Q: Which surface of the target does this minibinder cover?

A: It covers an exposed strand edge, a neighboring helix and nearby loops of the crossover junction endodeoxyribonuclease RusA from Bifidobacterium. The binder's third strand pairs with that edge, while its helix lies along the target's helix. All structures and outcomes here are predictions, with no measurements behind them.

Q: The target sequence is: MGFMTYDFDIPGEPVAKGRPRFYGYRAVTPQHTRDAEELVRNQFHMFYPHAEPLDGDVMMILMFYKGRHGKPDLDNLEKLVKDALNGLAYVDDQQVKLTLCAMLEPDRMAWGQRAKRLVKRRQGMPLTYGGNPYEPHTEIHIEPLHDIHGGLESLVRNTKEMISDVGNQPEYR

The starting binder, our first baseline, is: GVRIEYDPDEAVLRVRVALPNAQLILSFGIGDPPPEIVELVREVAELTAEYFERRNERYLRALRGR

Backbone model:
Amino acid sequence: MGFMTYDFDIPGEPVAKGRPRFYGYRAVTPQHTRDAEELVRNQFHMFYPHAEPLDGDVMMILMFYKGRHGKPDLDNLEKLVKDALNGLAYVDDQQVKLTLCAMLEPDRMAWGQRAKRLVKRRQGMPLTYGGNPYEPHTEIHIEPLHDIHGGLESLVRNTKEMISDVGNQPEYR
Amino acid sequence: GVRIEYDPDEAVLRVRVALPNAQLILSFGIGDPPPEIVELVREVAELTAEYFERRNERYLRALRGR
Repeated sequence: MGFMTYDFDIPGEPVAKGRPRFYGYRAVTPQHTRDAEELVRNQFHMFYPHAEPLDGDVMMILMFYKGRHGKPDLDNLEKLVKDALNGLAYVDDQQVKLTLCAMLEPDRMAWGQRAKRLVKRRQGMPLTYGGNPYEPHTEIHIEPLHDIHGGLESLVRNTKEMISDVGNQPEYR
Repeated sequence: GVRIEYDPDEAVLRVRVALPNAQLILSFGIGDPPPEIVELVREVAELTAEYFERRNERYLRALRGR
């Protein structure tokens, strides 16, 4: 059990941690934030129904596929996921000693069917990043971090493999 | 660009990379790390930025070839 790795995804537009609302002296987390956190927890339980929280240092990789440009900011997207997984993937998010977060925003140009040239993407056209279609979602990877140096070397290796895979994909024509 | 930030309240080093259609943050939450660890953090950030640049380069090349 000490070598659990969690890989799962969250469907839908990435949601950021919202600021608490105040009703008199009480701070209340907005409903939109609560719903998004519950979705993260439900997805985790669906993939790992019997998981015990990791009790040592943890490494996370988060990839956010956005449906629009601008807000929310990456910091707040990360915060929502980390907060939602307290008591599930790990006991406390202070265990997370290394995080790689990325967010992607959709291409602004798409192939115009009528104009036979690239045009500004319009409502109803598929979202793409680098020309590749996608649906908004979040990809989450969590693993034990046995030592920081080893964790960083693993990220170097994995990223070099990702770069190599881009070069091996067919080109658009 | 690449920015390096240190948050003394959380004891977290953050390396931020902003690209036209992507952003990344690499966070390192173990106090004041030694220089060799900082360099590995920088290497990860630069490689991740290269990954996104390569995806954009393929897209731009495909656009010109249509």

What do the binder mutations Ile25His and Val44Glu do?

A: They are computed to be neutral, so the baseline stays. In the pairing strand, His25 keeps its packing and adds hydrogen bonds to target Asp75 and Glu78, while Glu44 in the helix bonds to target Val156 and Thr159. The cost of burying polar groups may cancel those gains.

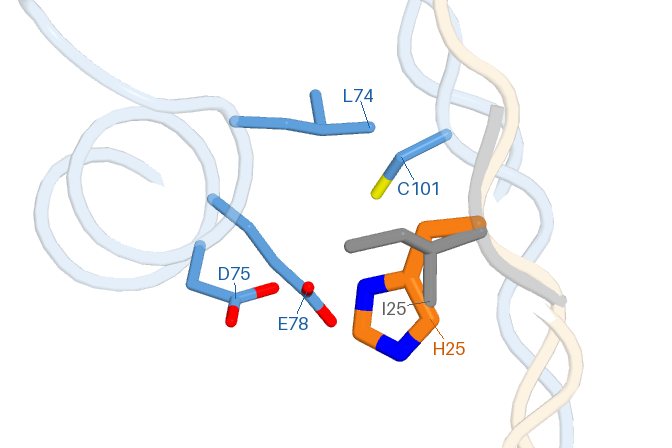
Ile25His is shown with the old side chain gray, the new one orange, and target Leu74, Asp75, Glu78 and Cys101 blue. Throughout, dashed lines are the polar contacts of just the one model drawn; some don't hold up in repeat predictions, and the text doesn't count them.

Q: What about Leu26Pro with Glu50Arg?

A: The prediction hardly moves. Strand position 26 still touches target Leu100, and helix position 50 still touches target Ile163. Binder Arg16 loses its salt bridge to target Asp75 without an evident net cost.

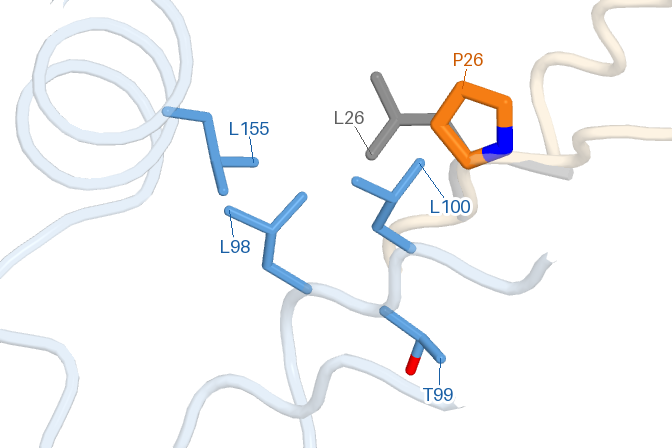
Leu26Pro appears beside target Leu98, Thr99 and Leu100.

Q: And Phe52Tyr, in the helix?

A: It is computed to be favorable and becomes the baseline. The ring stays against target Leu104 and Tyr129 but leaves Met63 and Ala102, while binder Glu36 gains target His149. These contacts do not clearly explain the improvement.

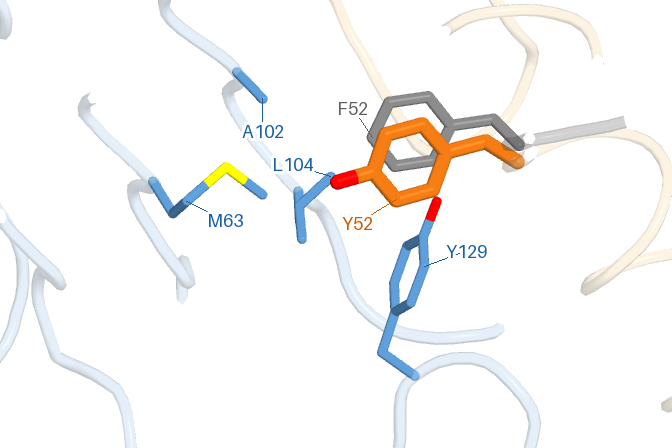
Phe52Tyr is drawn with target Met63, Ala102, Leu104 and Tyr129.

Q: How do Gln23Phe and Leu24His fare together?

A: This variant is computed to be unfavorable. Phe23 still touches target Met103 but loses the backbone hydrogen bond to it, while His24 adds a bond to target Cys101. Poorer strand pairing may contribute, though neither mutation is isolated.

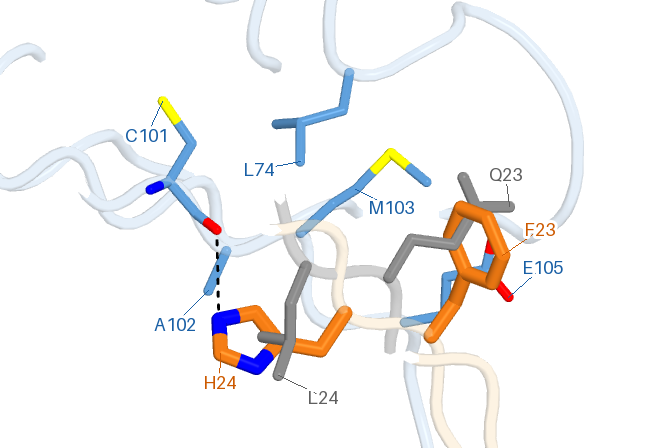
Gln23Phe and Leu24His appear with target Cys101, Ala102 and Met103.

Q: What happens with Asn21Asp, in the loop before that strand?

A: The computed effect is unfavorable. Asp21 keeps the backbone bond to target Glu105 and gains a salt bridge to Arg108, but its charge lies near the target's acidic Glu105 and Asp107. Repulsion plausibly outweighs the attraction.

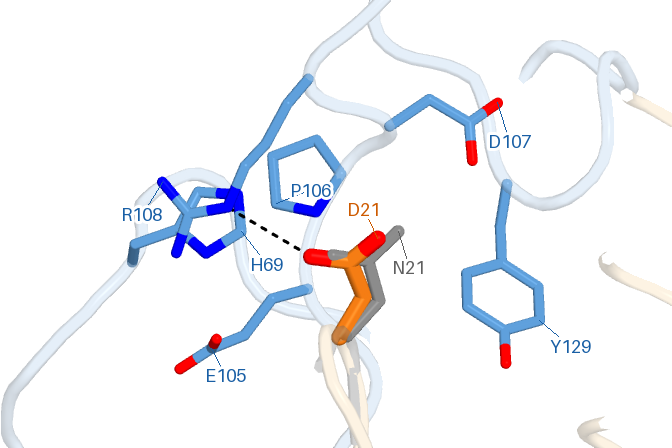
Asn21Asp is shown among target His69, Glu105, Asp107 and Arg108.

Q: And Leu24Tyr with Glu43Arg?

A: That pair is also computed to be unfavorable. Tyr24 loses leucine's contact with target Ala102 and only grazes its neighbors. In the helix, Arg43 replaces a salt bridge to target Lys160 with a like charge. Either could be responsible.

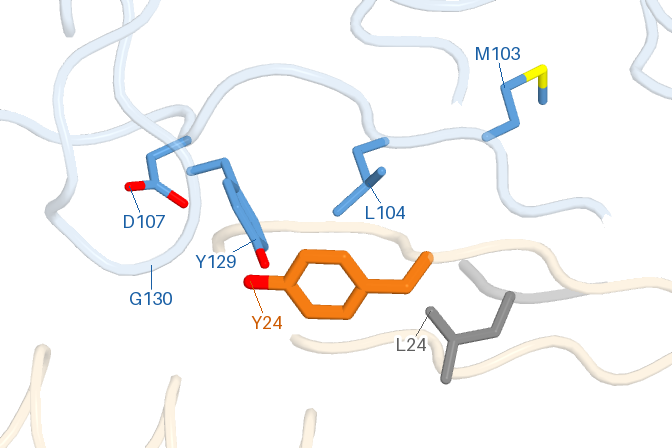
Leu24Tyr, with the old binder overlaid on the new pose, appears near target Met103 and Leu104.

Q: What does Arg16Glu do in the second strand?

A: It is computed to be strongly unfavorable. The salt bridge to target Asp75 disappears, and Glu16 finds no lasting partner. Since an earlier variant loses that bridge without penalty, placing an acid near Asp75 probably adds to the cost.

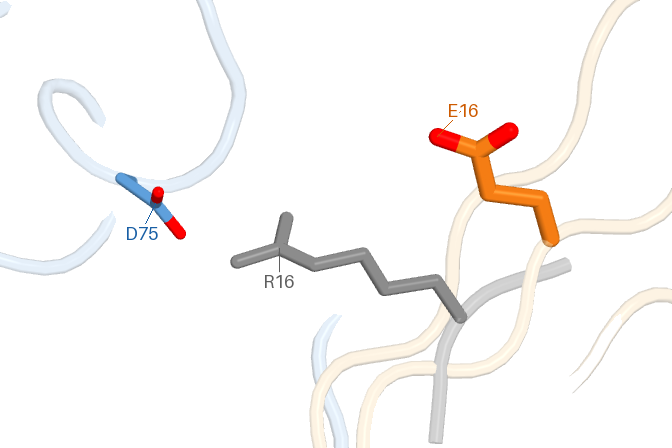
Arg16Glu is drawn with target Asp75.

Q: How about Leu24Lys alone?

A: The prediction is strongly unfavorable. Lys24 still touches target Ala102 and also reaches Leu100, but it brings a charge to a nonpolar patch, where shedding water is likely costly.

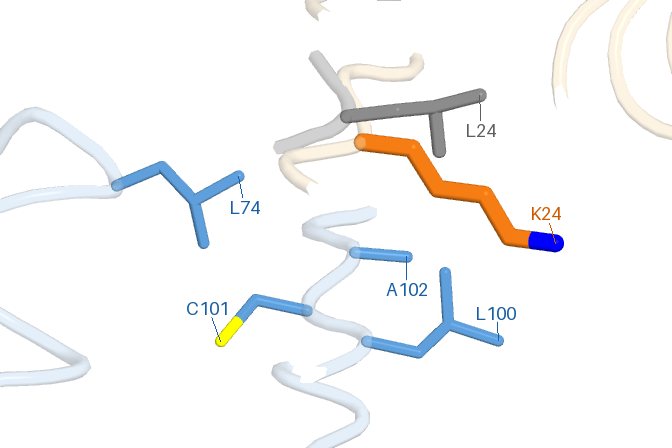
Leu24Lys appears beside target Leu100 and Ala102.

Q: And the opposite charge, Leu24Asp?

A: It too is computed to be unfavorable, though less severely. Contact with target Ala102 persists, while binder Leu26 loses target Leu98. The site seems to prefer leucine to either charge.

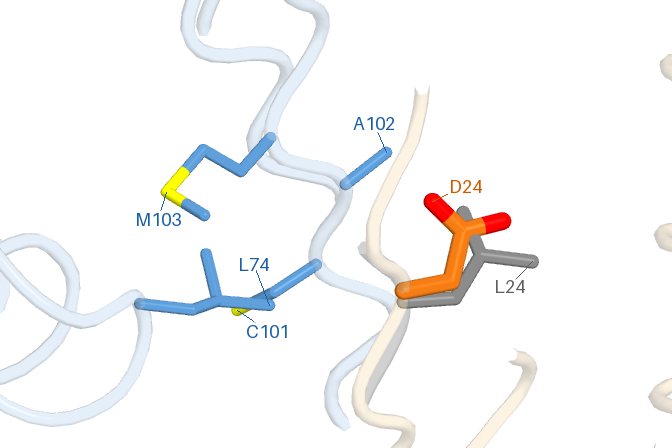
Leu24Asp is shown with target Cys101, Ala102 and Met103.

Q: What if Asn21Asp comes with Ala22Met?

A: Together they are computed to be unfavorable. Asp21 again pairs with target Arg108 while sitting near Glu105. Met22 rests on target Leu104, which alanine only brushes, but binder Tyr52 loses that same partner, so the packing may simply be traded.

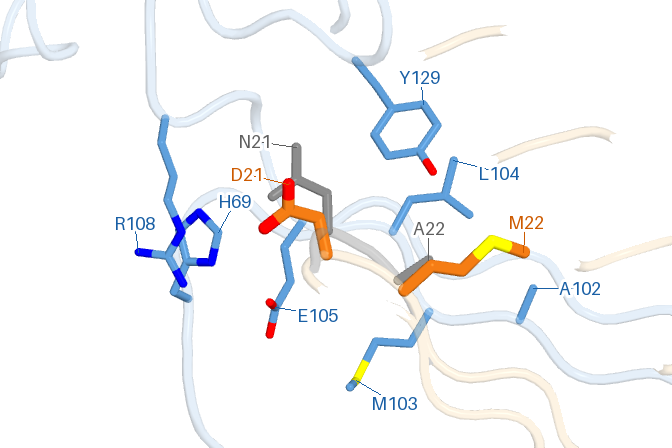
Asn21Asp and Ala22Met are drawn with target Leu104, Glu105 and Arg108.

Q: What comes of Glu43Val and Tyr59Gln, both in the helix?

A: The computed result is strongly unfavorable. Val43 cannot form the salt bridge to target Lys160. Gln59 stays on target Gly130 and Gly131 and reaches Tyr172, but loses tyrosine's contact with Asp107 and its hydrogen bond to the Met109 backbone. Their separate costs are unknown.

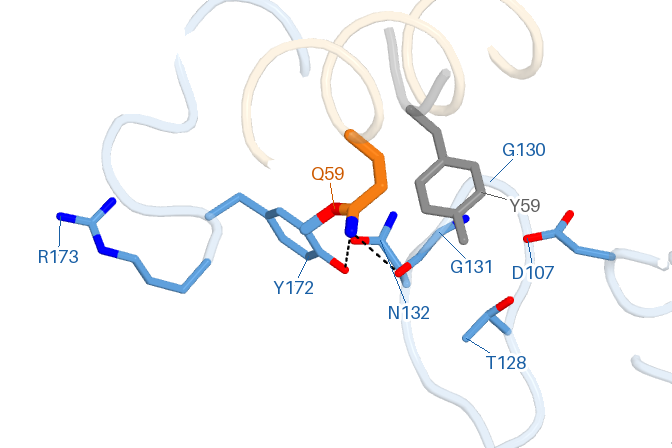
Tyr59Gln appears among target Asp107, Gly130, Gly131 and Tyr172.

Q: And Ile25Met with Phe28Ile, in the pairing strand?

A: This variant is computed to be strongly favorable and becomes the baseline. Met25 keeps isoleucine's contacts with target Leu74, Asp75 and Cys101. Ile28 holds target Ile148 and adds Leu98, while binder Val44 gains target Leu152. A closer nonpolar fit is plausible, but the credit belongs to the pair.

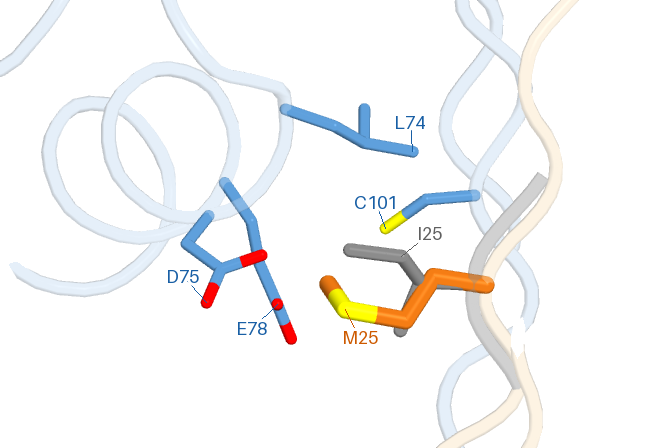
Ile25Met is shown with target Leu74, Asp75 and Cys101.

Q: What about Gly29Arg with Val41Gly?

A: They are computed to be favorable, and both join the baseline. At the strand's end, Arg29 keeps the backbone bond to target Lys97, lies against that residue and hydrogen-bonds to Gln94. In the helix, Gly41 nearly lets go of target Leu152, which binder Ile28 now reaches. Either change may contribute.

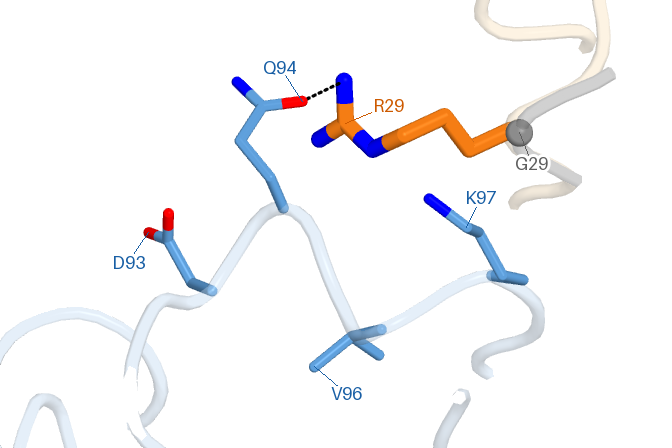
Gly29Arg appears beside target Gln94 and Lys97.

Q: How does Met25Val compare?

A: It is computed to be neutral, so methionine stays. Valine loses target Asp75 but keeps Leu74 and the backbone bond to Cys101, which appears sufficient.

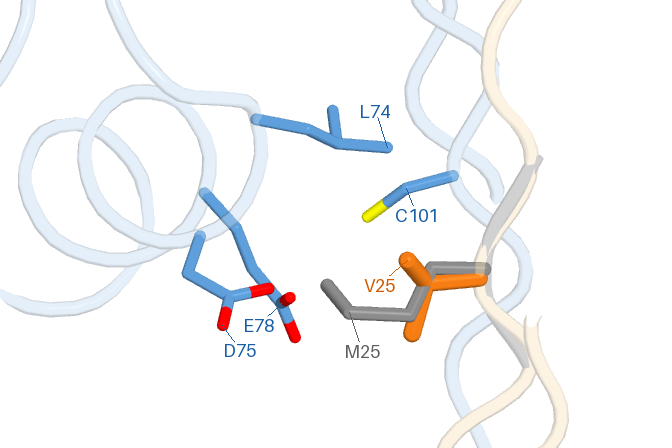
Met25Val is drawn with target Leu74, Asp75 and Cys101.

Q: And Glu36Thr, early in the helix?

A: The prediction is essentially unchanged. Threonine gives up the contact with target His149, suggesting that it contributes little.

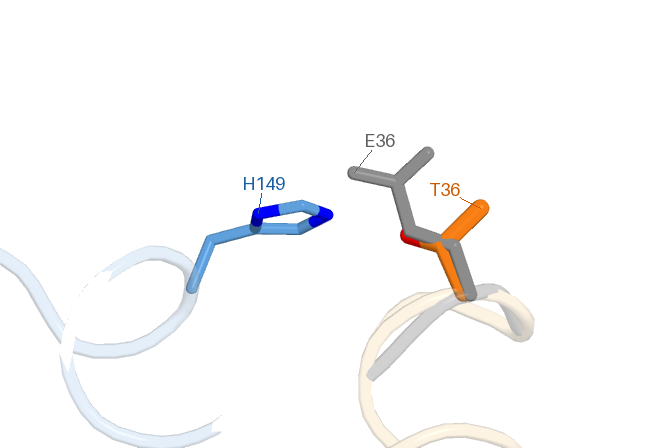
Glu36Thr is shown near target His149.

Q: What do Pro20Leu and Arg58Lys do?

A: They are computed to be strongly unfavorable. Loop position 20 loses its backbone hydrogen bond to target Arg108. In the helix, Lys58 keeps bonds to the target backbone at Val166 and Gln169 but not Pro170. The whole binder also shifts, so the cause is hard to localize.

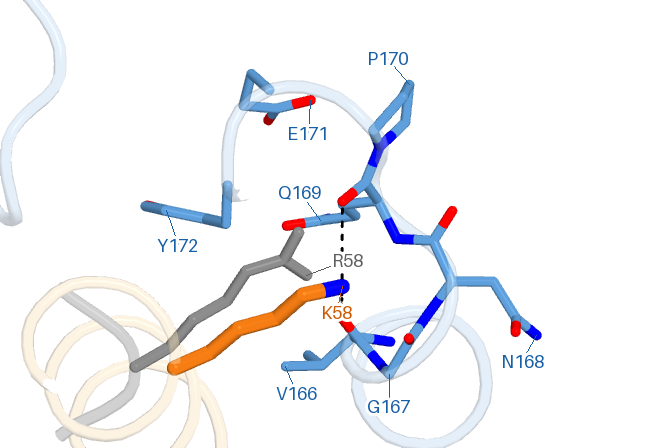
Arg58Lys appears with target Val166, Gln169 and Pro170.

Q: What about Arg66His, at the binder's tail?

A: Its computed effect is neutral. Histidine still rests on target Trp111 but loses Arg173, a contact that seems dispensable.

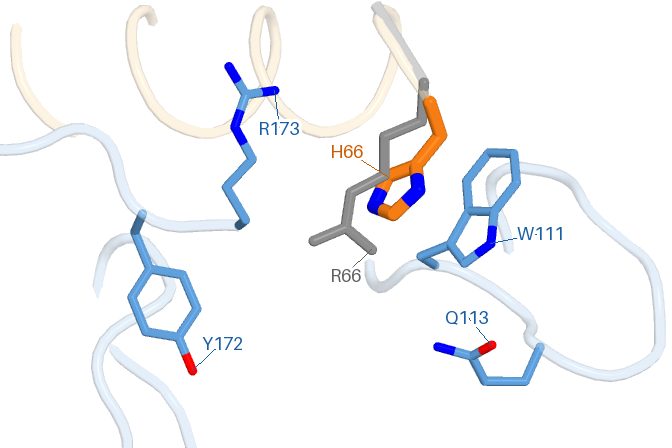
Arg66His is drawn beside target Trp111 and Arg173.

Q: And Leu24Tyr with Glu50Tyr?

A: The pair is computed to be unfavorable. The positions keep their respective target partners, Ala102 and Ile163, but binder Asn21 loses target His69 and Arg108. A bulky ring at 24 may disturb that loop, although Tyr50 cannot be excluded.

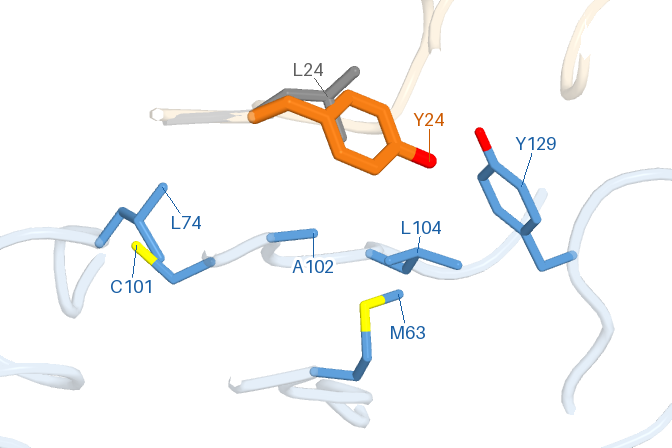
Leu24Tyr is shown among target Met63, Ala102 and Leu104.

Q: How does Ile28Val fare?

A: It is computed to be neutral, leaving the baseline as it is. Valine keeps target Ile148 but loses Leu98 and Leu152. Binder Leu26 picks up Leu152, perhaps compensating.

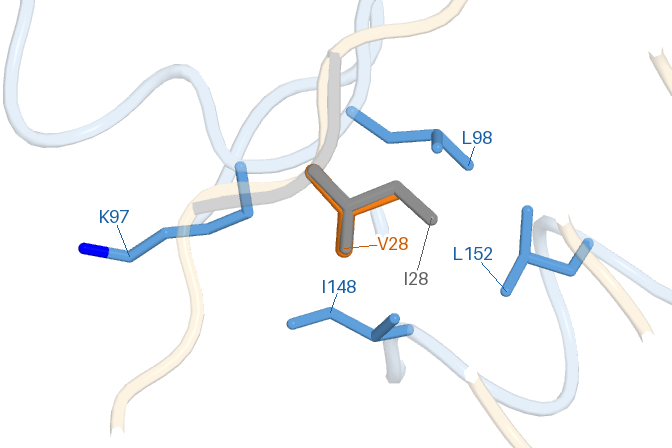
Ile28Val appears with target Leu98, Ile148 and Leu152.

Q: Which design is best overall?

A: The one carrying Ile25Met, Phe28Ile, Gly29Arg, Val41Gly and Phe52Tyr. It is computed to be strongly favorable relative to the start, with a confidently predicted interface.

Its sequence is: GVRIEYDPDEAVLRVRVALPNAQLMLSIRIGDPPPEIVELGREVAELTAEYYERRNERYLRALRGR

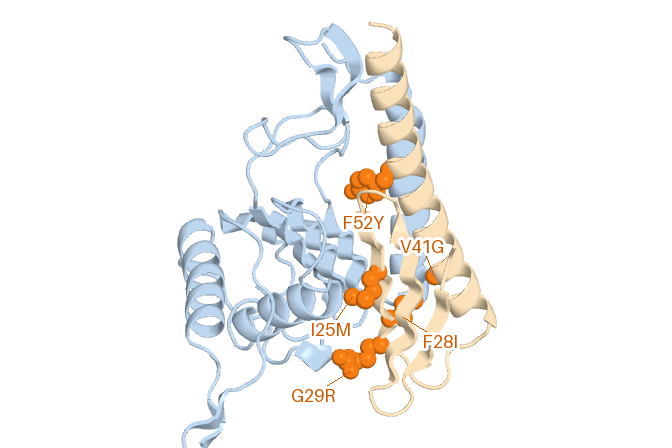
The final complex shows the target in pale blue and the binder in pale orange, with side chains that differ from the start as orange spheres.

Q: What does this target want from a binder?

A: The predictions favor a strand, binder positions 23 to 29, paired with the target's edge and carrying nonaromatic, nonpolar side chains: leucine at 24, methionine or valine at 25, and isoleucine or valine at 28. Arginine at 29 is favored together with glycine at 41.

Along the binder's helix, Ile37, Leu40, Val44, Leu47 and Tyr51 cover the target helix in the models, and tyrosine outranks phenylalanine at 52. Binder Arg16 complements target Asp75. Binder Pro20, Gln23, Glu43, Arg58 and Tyr59 also look worth keeping, though that evidence comes from paired mutations. Positions 36 and 66 tolerate the changes tried.

The predictions disfavor charge, and probably rings, at binder position 24, along with acids at 16 or 21, which face acidic target residues. Extra polar contacts alone do not ensure a better prediction, since their value appears to depend on the surrounding charge and packing.